# Side-chain changes in a minibinder for prophage CP4-57 integrase

The target, prophage CP4-57 integrase from Pseudomonadota, presents a largely helical site where alanines, a valine and a tyrosine lie among charged side chains. A binder must cover this nonpolar surface while accommodating the charges around it. All structures and binding outcomes described here are computed, not measured.

Target sequence: MTIARIGEFFQRLEGYTNRKTQLALQLLILTLTRSGELRHGQWIEIIDKDWHIPAERMKMKRPHIVPLSDWALEILAEMRSLNKYGSPYFVTGNRNQPLSDMTLSKAMERLGYKGIAVPHGFRAMGSSVLNESGLWNPDAIERQLAHAESNAVRAAYNRAEYLDERRKMLQWYSDFIHQKISMK

Starting binder sequence: DEERLREIRRLAQRMFNAGDREDVGDEEERERLVAEIFDLMDEIRALLKTEEDRELFRREVAKYFERKERQ

Structure prediction before any mutation:
């Protein structure tokens, strides 16, 4: 997925029949997380305006903090209103189970992106947008994407040192995407 | 002030020692040490109240990274 096509993507997405799946894909875009991290995200992990992903659910087995933009918080508020059966997962599927990974992949195909784009591709798009903007420290971008860092002290330091920058960065990214969608 | 700066240094040294051991431990010890490093970082951050506190911590971390790069 490229940033030039994000407006078309959101137009098609608005026509998708399953609202929870629409919101899940939007949240995936805005948080720059991996599908597995998002689908297993739990309400108890959201503290104030931050999503705290435990080390067990991260690819690198290190805890991760995902700042939540205003738009991401609005999506979560709508997901909560749709959570009529009290699922612990904020991206909930049937019978209080996590939304399946196949559900997101099928949605991309039904939107006309088979062989063109997959849910994981939104992270590469986000990386390109953030780096090409010239506004953000490359280490903050790498920390947001939870890329591997061989030195655990450096990984812990960068998480703590860049958290405020990453809050501003994700809000900026959310606003940037929103502006692209609003262009006609 | 002085007591807070001393505690920041103490916790940082514990964290750096865990980092040194993380390089040579087996997988189970490495996971435990990584968890300890992240917990110590959070504890240190809770102590950083002034710009002087933050500057002290930055300098200690920079010394550690410089030492690790020479190894």
């Amino acid at each position: 997925m490229t940033i030039a096509r994000i407006g078309e993507f959101f137009q098609r997405l608005e026509g998708y029949t399953n609202r929870k799946t629409q919101l899940a894909l939007q949240l995936l875009i805005l948080t720059l997380t991996r599908s597995g991290e998002l689908r297993h995200g739990q309400w108890i992990e959201i503290i104030d305006k931050d999503w705290h992903i435990p080390a067990e659910r991260m690819k690198m087995k290190r805890p991760h903090i995902v700042p939540l933009s205003d738009w991401a918080l609005e999506i979560l508020a709508e997901m909560r209103s749709l959570n009529k059966y009290g699922s612990p997962y904020f991206v909930t599927g049937n019978r209080n189970q996590p939304l399946s990974d196949m559900t997101l992949s099928k949605a991309m195909e039904r939107l006309g992106y088979k062989g063109i784009a997959v849910p994981h591709g939104f992270r590469a798009m986000g990386s390109s947008v953030l780096n090409e903007s010239g506004l953000w420290n490359p280490d903050a971008i790498e920390r947001q994407l939870a890329h591997a860092e061989s030195n655990a002290v450096r990984a812990a330091y960068n998480r703590a040192e860049y958290l405020d920058e990453r809050r501003k960065m994700l809000q900026w990214y959310s606003d940037f995407i929103h502006q692209k969608i609003s262009m006609k | 002030d002085e007591e807070r700066l001393r505690e920041i240094r103490r916790l940082a040294q514990r964290m750096f020692n865990a980092g040194d051991r993380e390089d040579v431990g087996d997988e189970e010890e490495r996971e435990r040490l990584v968890a300890e490093i992240f917990d110590l970082m959070d504890e240190i951050r809770a102590l950083l109240k002034t710009e002087e506190d933050r500057e002290l911590f930055r300098r200690e971390v920079a010394k550690y990274f410089e030492r690790k790069e020479r190894q």

All mutations are in the 71-residue, three-helix binder. Each step is compared with the working design, the best one up to that point.

## Met41 to Gly and Phe57 to Trp

This pair is predicted to be neutral and is not kept. Glycine in helix 2 gives up the methionine's contacts with target Ala156 and Tyr157, while tryptophan in helix 3 still meets Tyr157. Binder Arg45 gains a hydrogen bond to the Ala156 backbone, possibly compensating, but also approaches the like-charged target Arg159.

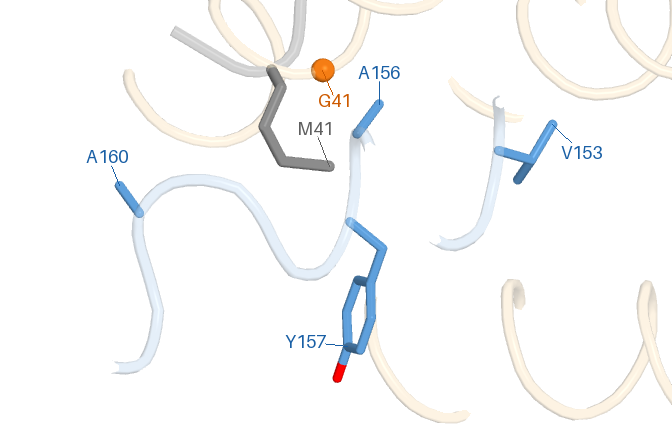
Met41 to Gly near target Ala156 and Tyr157, with the old side chain gray, the new residue orange and target residues blue. Dashes in these pictures mark polar contacts in a single prediction; the text goes by what most predictions agree on, which may be fewer bonds.

## Glu22 to Gln and Phe57 to Ile

The modelled interaction stays about the same, so the starting design remains. Glu22 in helix 1 only grazes the target, whereas glutamine hydrogen-bonds to the backbone of target Ala152. Isoleucine keeps the contact with target Tyr157, suggesting that position 57 needs no aromatic ring.

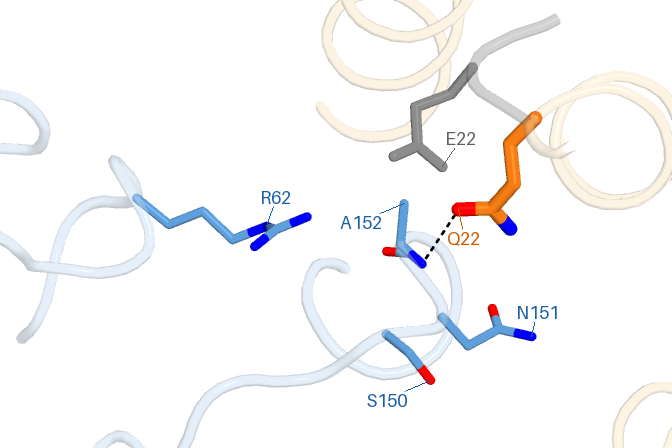
Glu22 to Gln near target Arg62 and Ala152.

## Arg45 to Ile and Val61 to Ala

No appreciable change in binding is expected, and neither mutation is retained. Isoleucine in helix 2 rests against target Ala160, as arginine did. Alanine in helix 3 still reaches target Tyr157 despite its smaller size.

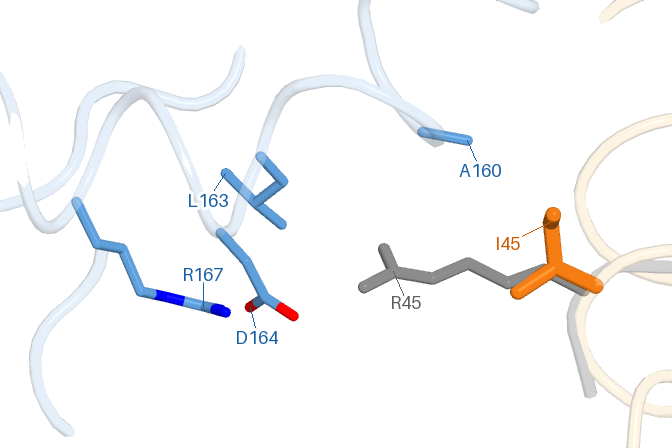
Arg45 to Ile near target Ala160 and Leu163.

## Ile37 to Tyr, Phe38 to Glu, Tyr64 to Asn and Phe65 to Asp

This variant is expected to be a weaker binder and is discarded. No reliable binding arrangement emerges. The original residues, in helices 2 and 3, cover target Ala152, Val153, Ala156 and their neighbors. Placing polar and charged groups against this surface probably costs hydration without replacing the nonpolar contact.

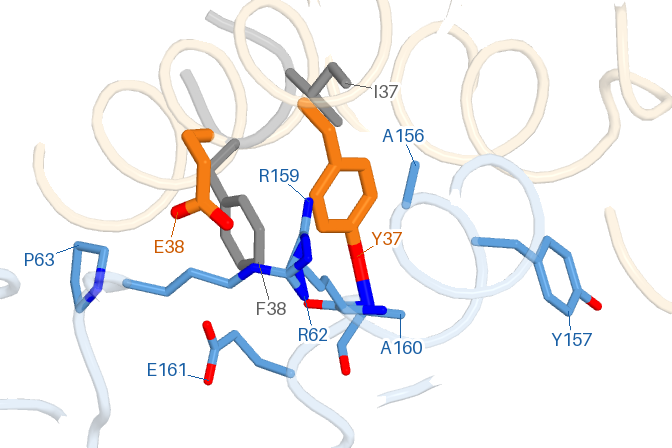
Phe38 to Glu and Ile37 to Tyr near target Arg62, Pro63, Ala156 and Arg159.

## Glu22 to Ala and Phe65 to Val

The predicted effect is neutral, leaving the working design unchanged. Alanine drops the marginal contacts of Glu22. Valine still touches target Arg154 but no longer reaches Val153 or Tyr157, so the full reach of Phe65 appears dispensable here.

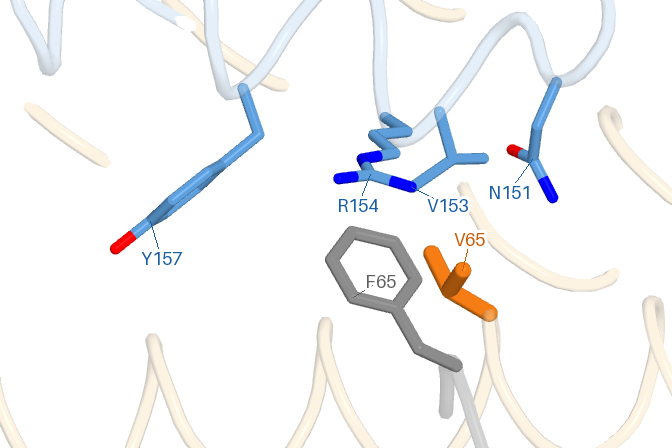
Phe65 to Val near target Val153, Arg154 and Tyr157.

## Arg45 to Met and Arg54 to Lys

The modelled interaction gets much stronger, and this variant becomes the working design. Methionine keeps the contact with target Ala160 and adds Tyr157. Residue 54, in helix 3, has no persistent contact before or after.

Removing a positive charge near target Arg159 may help, but the earlier isoleucine variant did so without benefit. Methionine's flexible, unbranched chain may fit better, although its contribution cannot be separated from the lysine's.

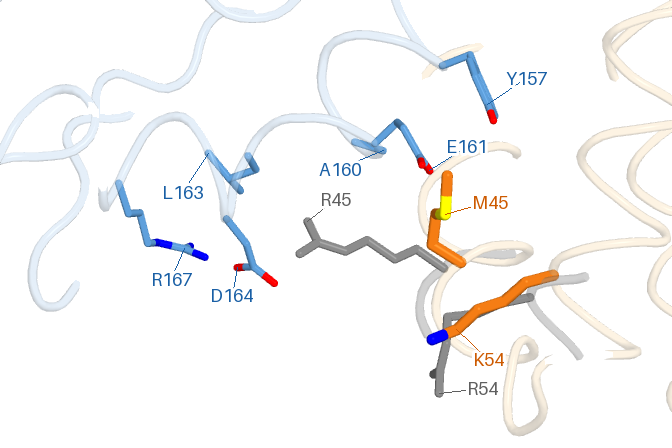
Arg45 to Met and Arg54 to Lys near target Tyr157, Ala160 and Asp164.

## Glu22 to Val, Met41 to Ile, Phe57 to Tyr and Tyr64 to Val

Together these are predicted to be strongly deleterious and are dropped. The complex cannot be modelled with confidence. Met41, Phe57 and Tyr64 had lain against target Ala156, Tyr157 and Val153, so reshaping them together may spoil the fit along that helix.

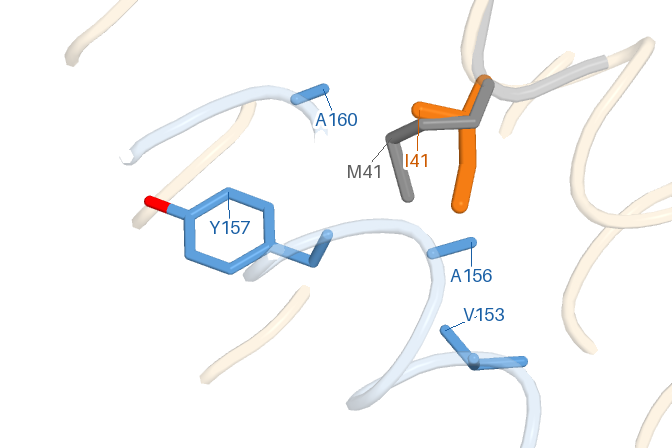
Met41 to Ile, laid onto the working design's pose, near target Ala156 and Tyr157.

## Asp1 to Asn, Glu3 to Ala, Met41 to Val and Phe57 to Leu

A stronger binder is expected, and all four mutations are carried forward. The N-terminal changes remove negative charges away from the interface. Valine preserves the contacts with target Ala156 and Tyr157, and leucine preserves the one with Tyr157. Smaller aliphatic groups may seat more easily, but the unchanged contacts do not explain the gain.

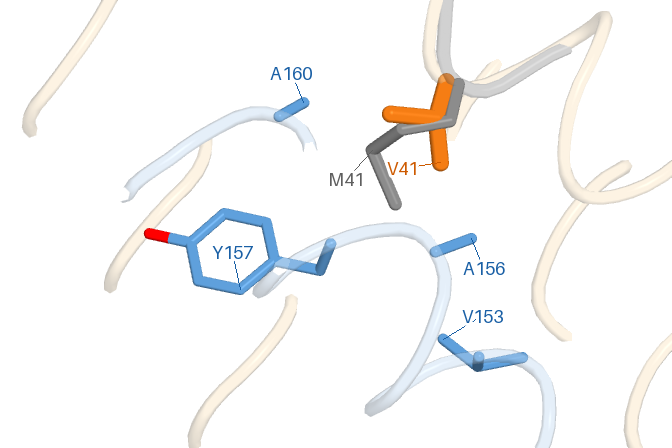
Met41 to Val near target Ala156 and Tyr157.

## Phe38 to Ile and Phe65 to Met

Modelled binding becomes much weaker, and the pair is rejected. Phe38 spans target Arg62, Pro63, Ala155, Ala156 and Arg159, whereas isoleucine reaches only Pro63. Methionine trades target Val153 for Asn151, and binder Glu69 loses its salt bridge to target Arg154. Since valine was tolerated at 65, losing the broad ring at 38 is the likelier cause.

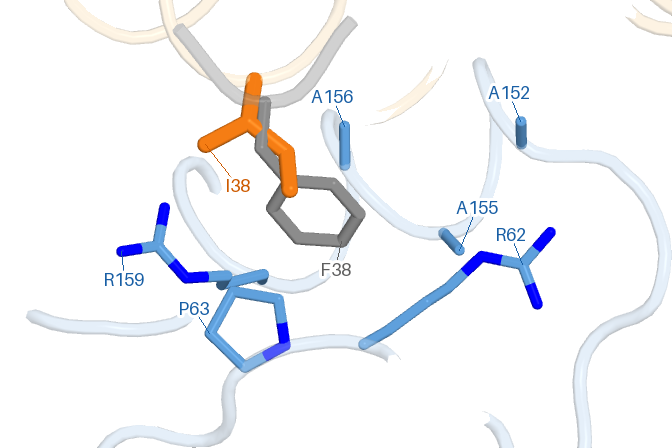
Phe38 to Ile near target Arg62, Pro63, Ala156 and Arg159.

## Glu2 to Arg and Leu48 to Phe

The combination is predicted to be highly deleterious and is not adopted. No dependable placement is found, although neither original residue, at the N-terminus or in the loop after helix 2, steadily touches the target. The contacts offer no explanation.

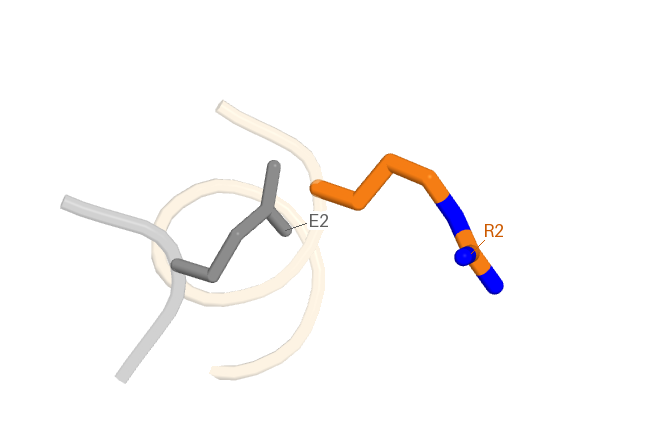
Glu2 to Arg, laid onto the working design's pose, with no target residue nearby.

## Phe38 to Ala, Asp42 to Arg, Arg58 to Met and Tyr64 to Lys

This set is expected to give a far weaker binder, so the working design stands. Its position on the target is uncertain. The mutations remove rings at 38 and 64, along with the salt bridges from Asp42 (helix 2) to target Arg159 and from Arg58 (helix 3) to target Glu161. Arginine at 42 may also repel Arg159.

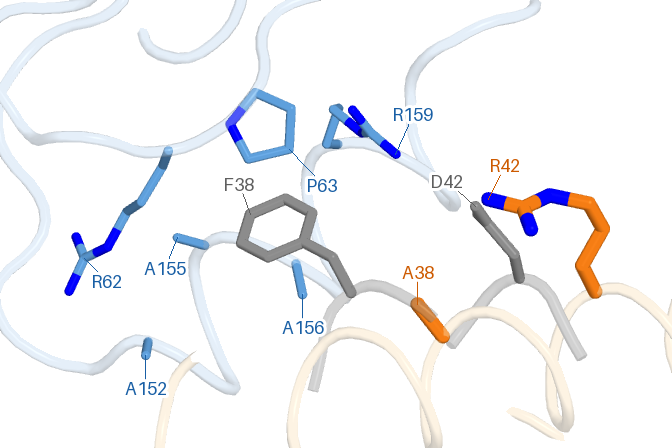
Phe38 to Ala and Asp42 to Arg, laid onto the working design's pose, near target Pro63 and Arg159.

## Leu48 to Phe and Glu55 to Ala

The modelled interaction gets weaker, and the variant is set aside. Neither the loop position nor residue 55 in helix 3 engages the target, before or after. Both variants carrying Phe48 fare worse, hinting that its bulk disturbs the binder's fold, though it is never tested alone.

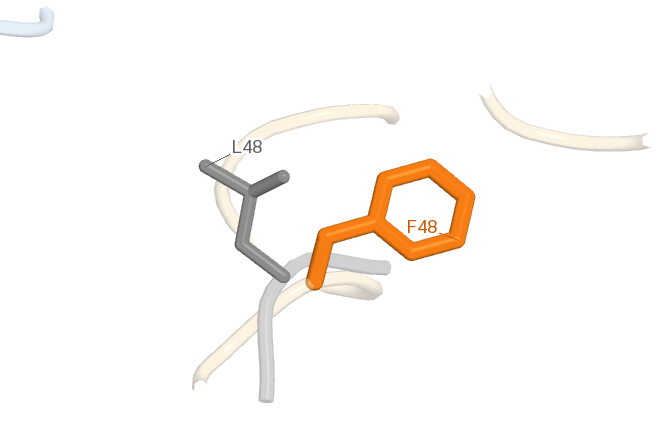
Leu48 to Phe, with no target residue nearby.

## Met15 to Lys, Ile37 to Arg, Leu57 to Phe and Glu69 to Asp

A much weaker binder is predicted, and nothing is kept. The binder has no well-defined placement. Met15 in helix 1 and Ile37 had both touched target Val153, where charged replacements would probably be costly to bury. The set also restores bulk beside target Tyr157 and shortens the acid that paired with target Arg154.

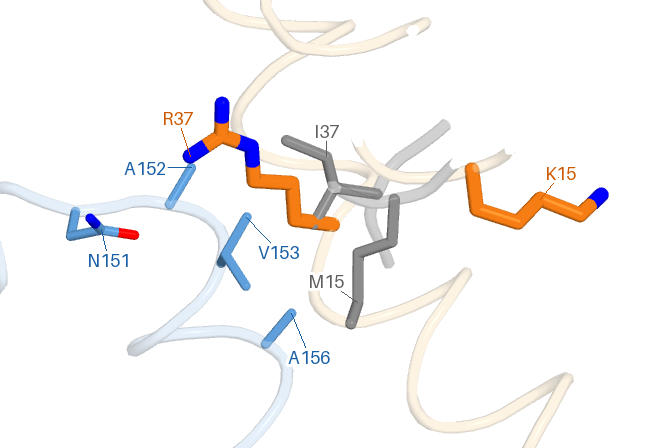
Ile37 to Arg and Met15 to Lys, laid onto the working design's pose, near target Ala152 and Val153.

## Ala46 to Pro and Lys63 to Ala

These mutations are predicted to be severely deleterious and are abandoned. Neither original residue holds the target, yet no trustworthy complex results. Proline lacks a backbone amide hydrogen and may distort helix 2 right beside binder Met45. The alanine in helix 3 is a less obvious suspect.

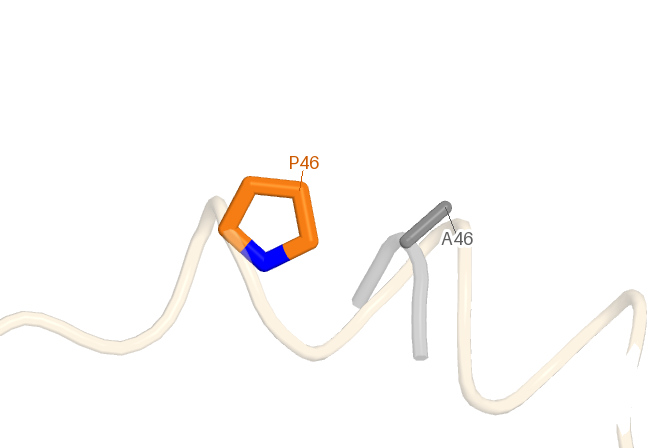
Ala46 to Pro, laid onto the working design's pose, with no target residue nearby.

## Arg58 to Leu and Lys68 to Thr

The modelled interaction weakens greatly, and the working design is unchanged. The binder shifts to a different pose, with leucine touching target Met1 where arginine had paired with target Glu161. Threonine, further along helix 3, loses a slight contact with target Asn151. The lost salt bridge may have helped orient the binder.

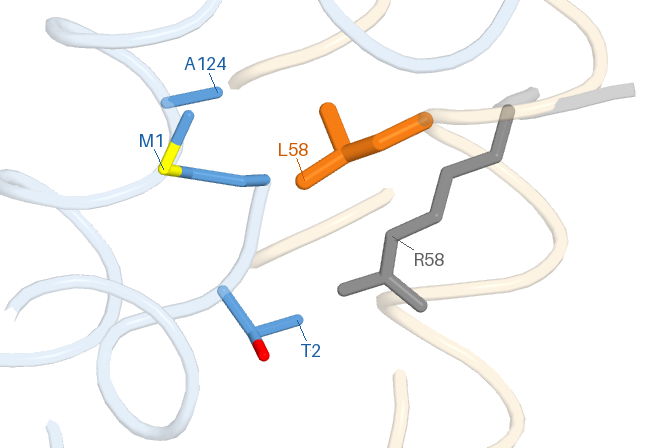
Arg58 to Leu, with the earlier binder laid onto the new pose, near target Met1, Thr2 and Ala124.

## Glu27 to Gly and Val61 to Ala

This pair is predicted to be beneficial and enters the working design. Position 27 in helix 2 stays off the interface, and alanine maintains contact with target Tyr157. Binder Met45 exchanges Tyr157 for target Arg159 and Leu163, and binder Val34 gains target Ala152. The Met15 contact with target Val153 fades, and Glu69 loses its salt bridge.

A smaller residue at 61 may let the helices settle differently. However, it was also part of an earlier neutral pair, so glycine or the intervening mutations may matter.

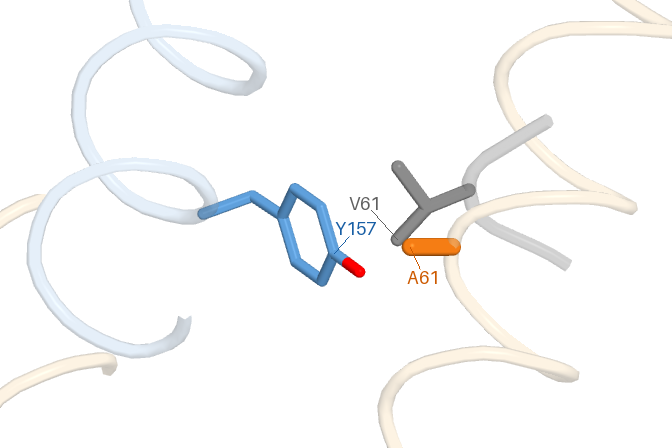
Val61 to Ala beside target Tyr157.

## Met15 to Leu, Ile37 to Lys, Phe38 to Leu and Met45 to Arg

The variant is expected to be a far weaker binder and is not retained. No convincing complex forms in the model. Met15 was by now peripheral, but the other mutations put a charge near target Val153, remove the ring beside target Pro63 and return arginine to the vicinity of target Arg159. Any of these could contribute.

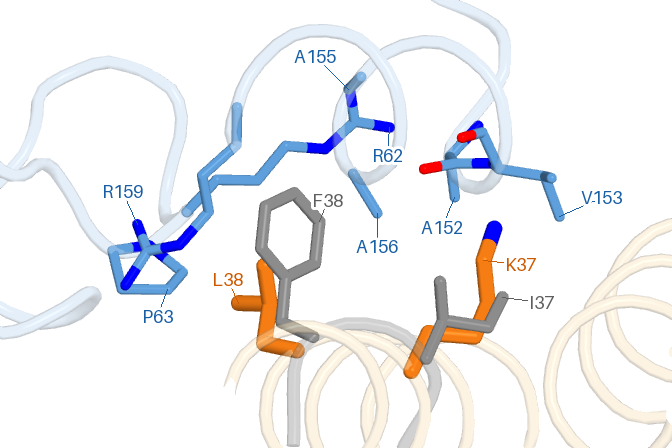
Phe38 to Leu and Ile37 to Lys, laid onto the working design's pose, near target Pro63, Val153 and Arg159.

## The resulting design

The best design carries Asn1, Ala3, Gly27, Val41, Met45, Lys54, Leu57 and Ala61. It is expected to be a much stronger binder than the starting design, and its interface is modelled with confidence.

Final binder sequence: NEARLREIRRLAQRMFNAGDREDVGDGEERERLVAEIFDLVDEIMALLKTEEDKELLRREAAKYFERKERQ

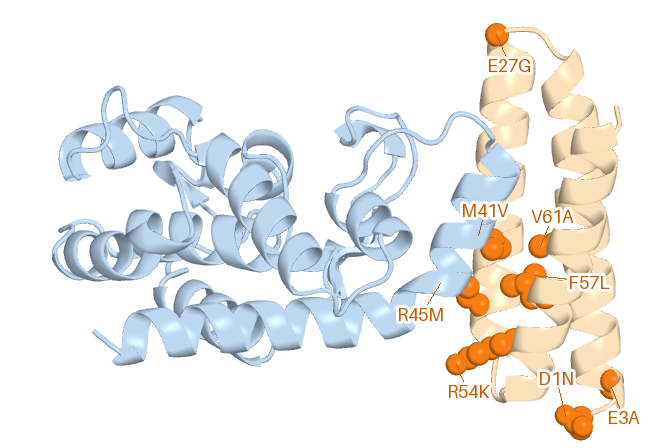
The final complex, with the target pale blue, the binder pale orange and side chains that differ from the start as orange spheres.

## What this target wants from a binder

The predictions favor nonpolar coverage of the target helix, although each inference rests on combined mutations. Binder Phe38 appears central, spanning target Pro63, Ala156 and the flanking arginines. Binder Phe16, Ile37, Tyr64 and Phe65 surround target Val153, while flexible Met45 lies across target Arg159, Ala160 and Leu163. Modest aliphatic side chains suffice at binder positions 41, 57 and 61, around target Ala156 and Tyr157.

Complementary charges complete the modelled interface: binder Asp42 with target Arg159, binder Arg58 with target Glu161, and binder Lys54 with target Asp164. The predictions argue against replacing Phe38, putting charges near target Val153 or removing Arg58. They also suggest avoiding proline in helix 2 and added bulk at binder position 48.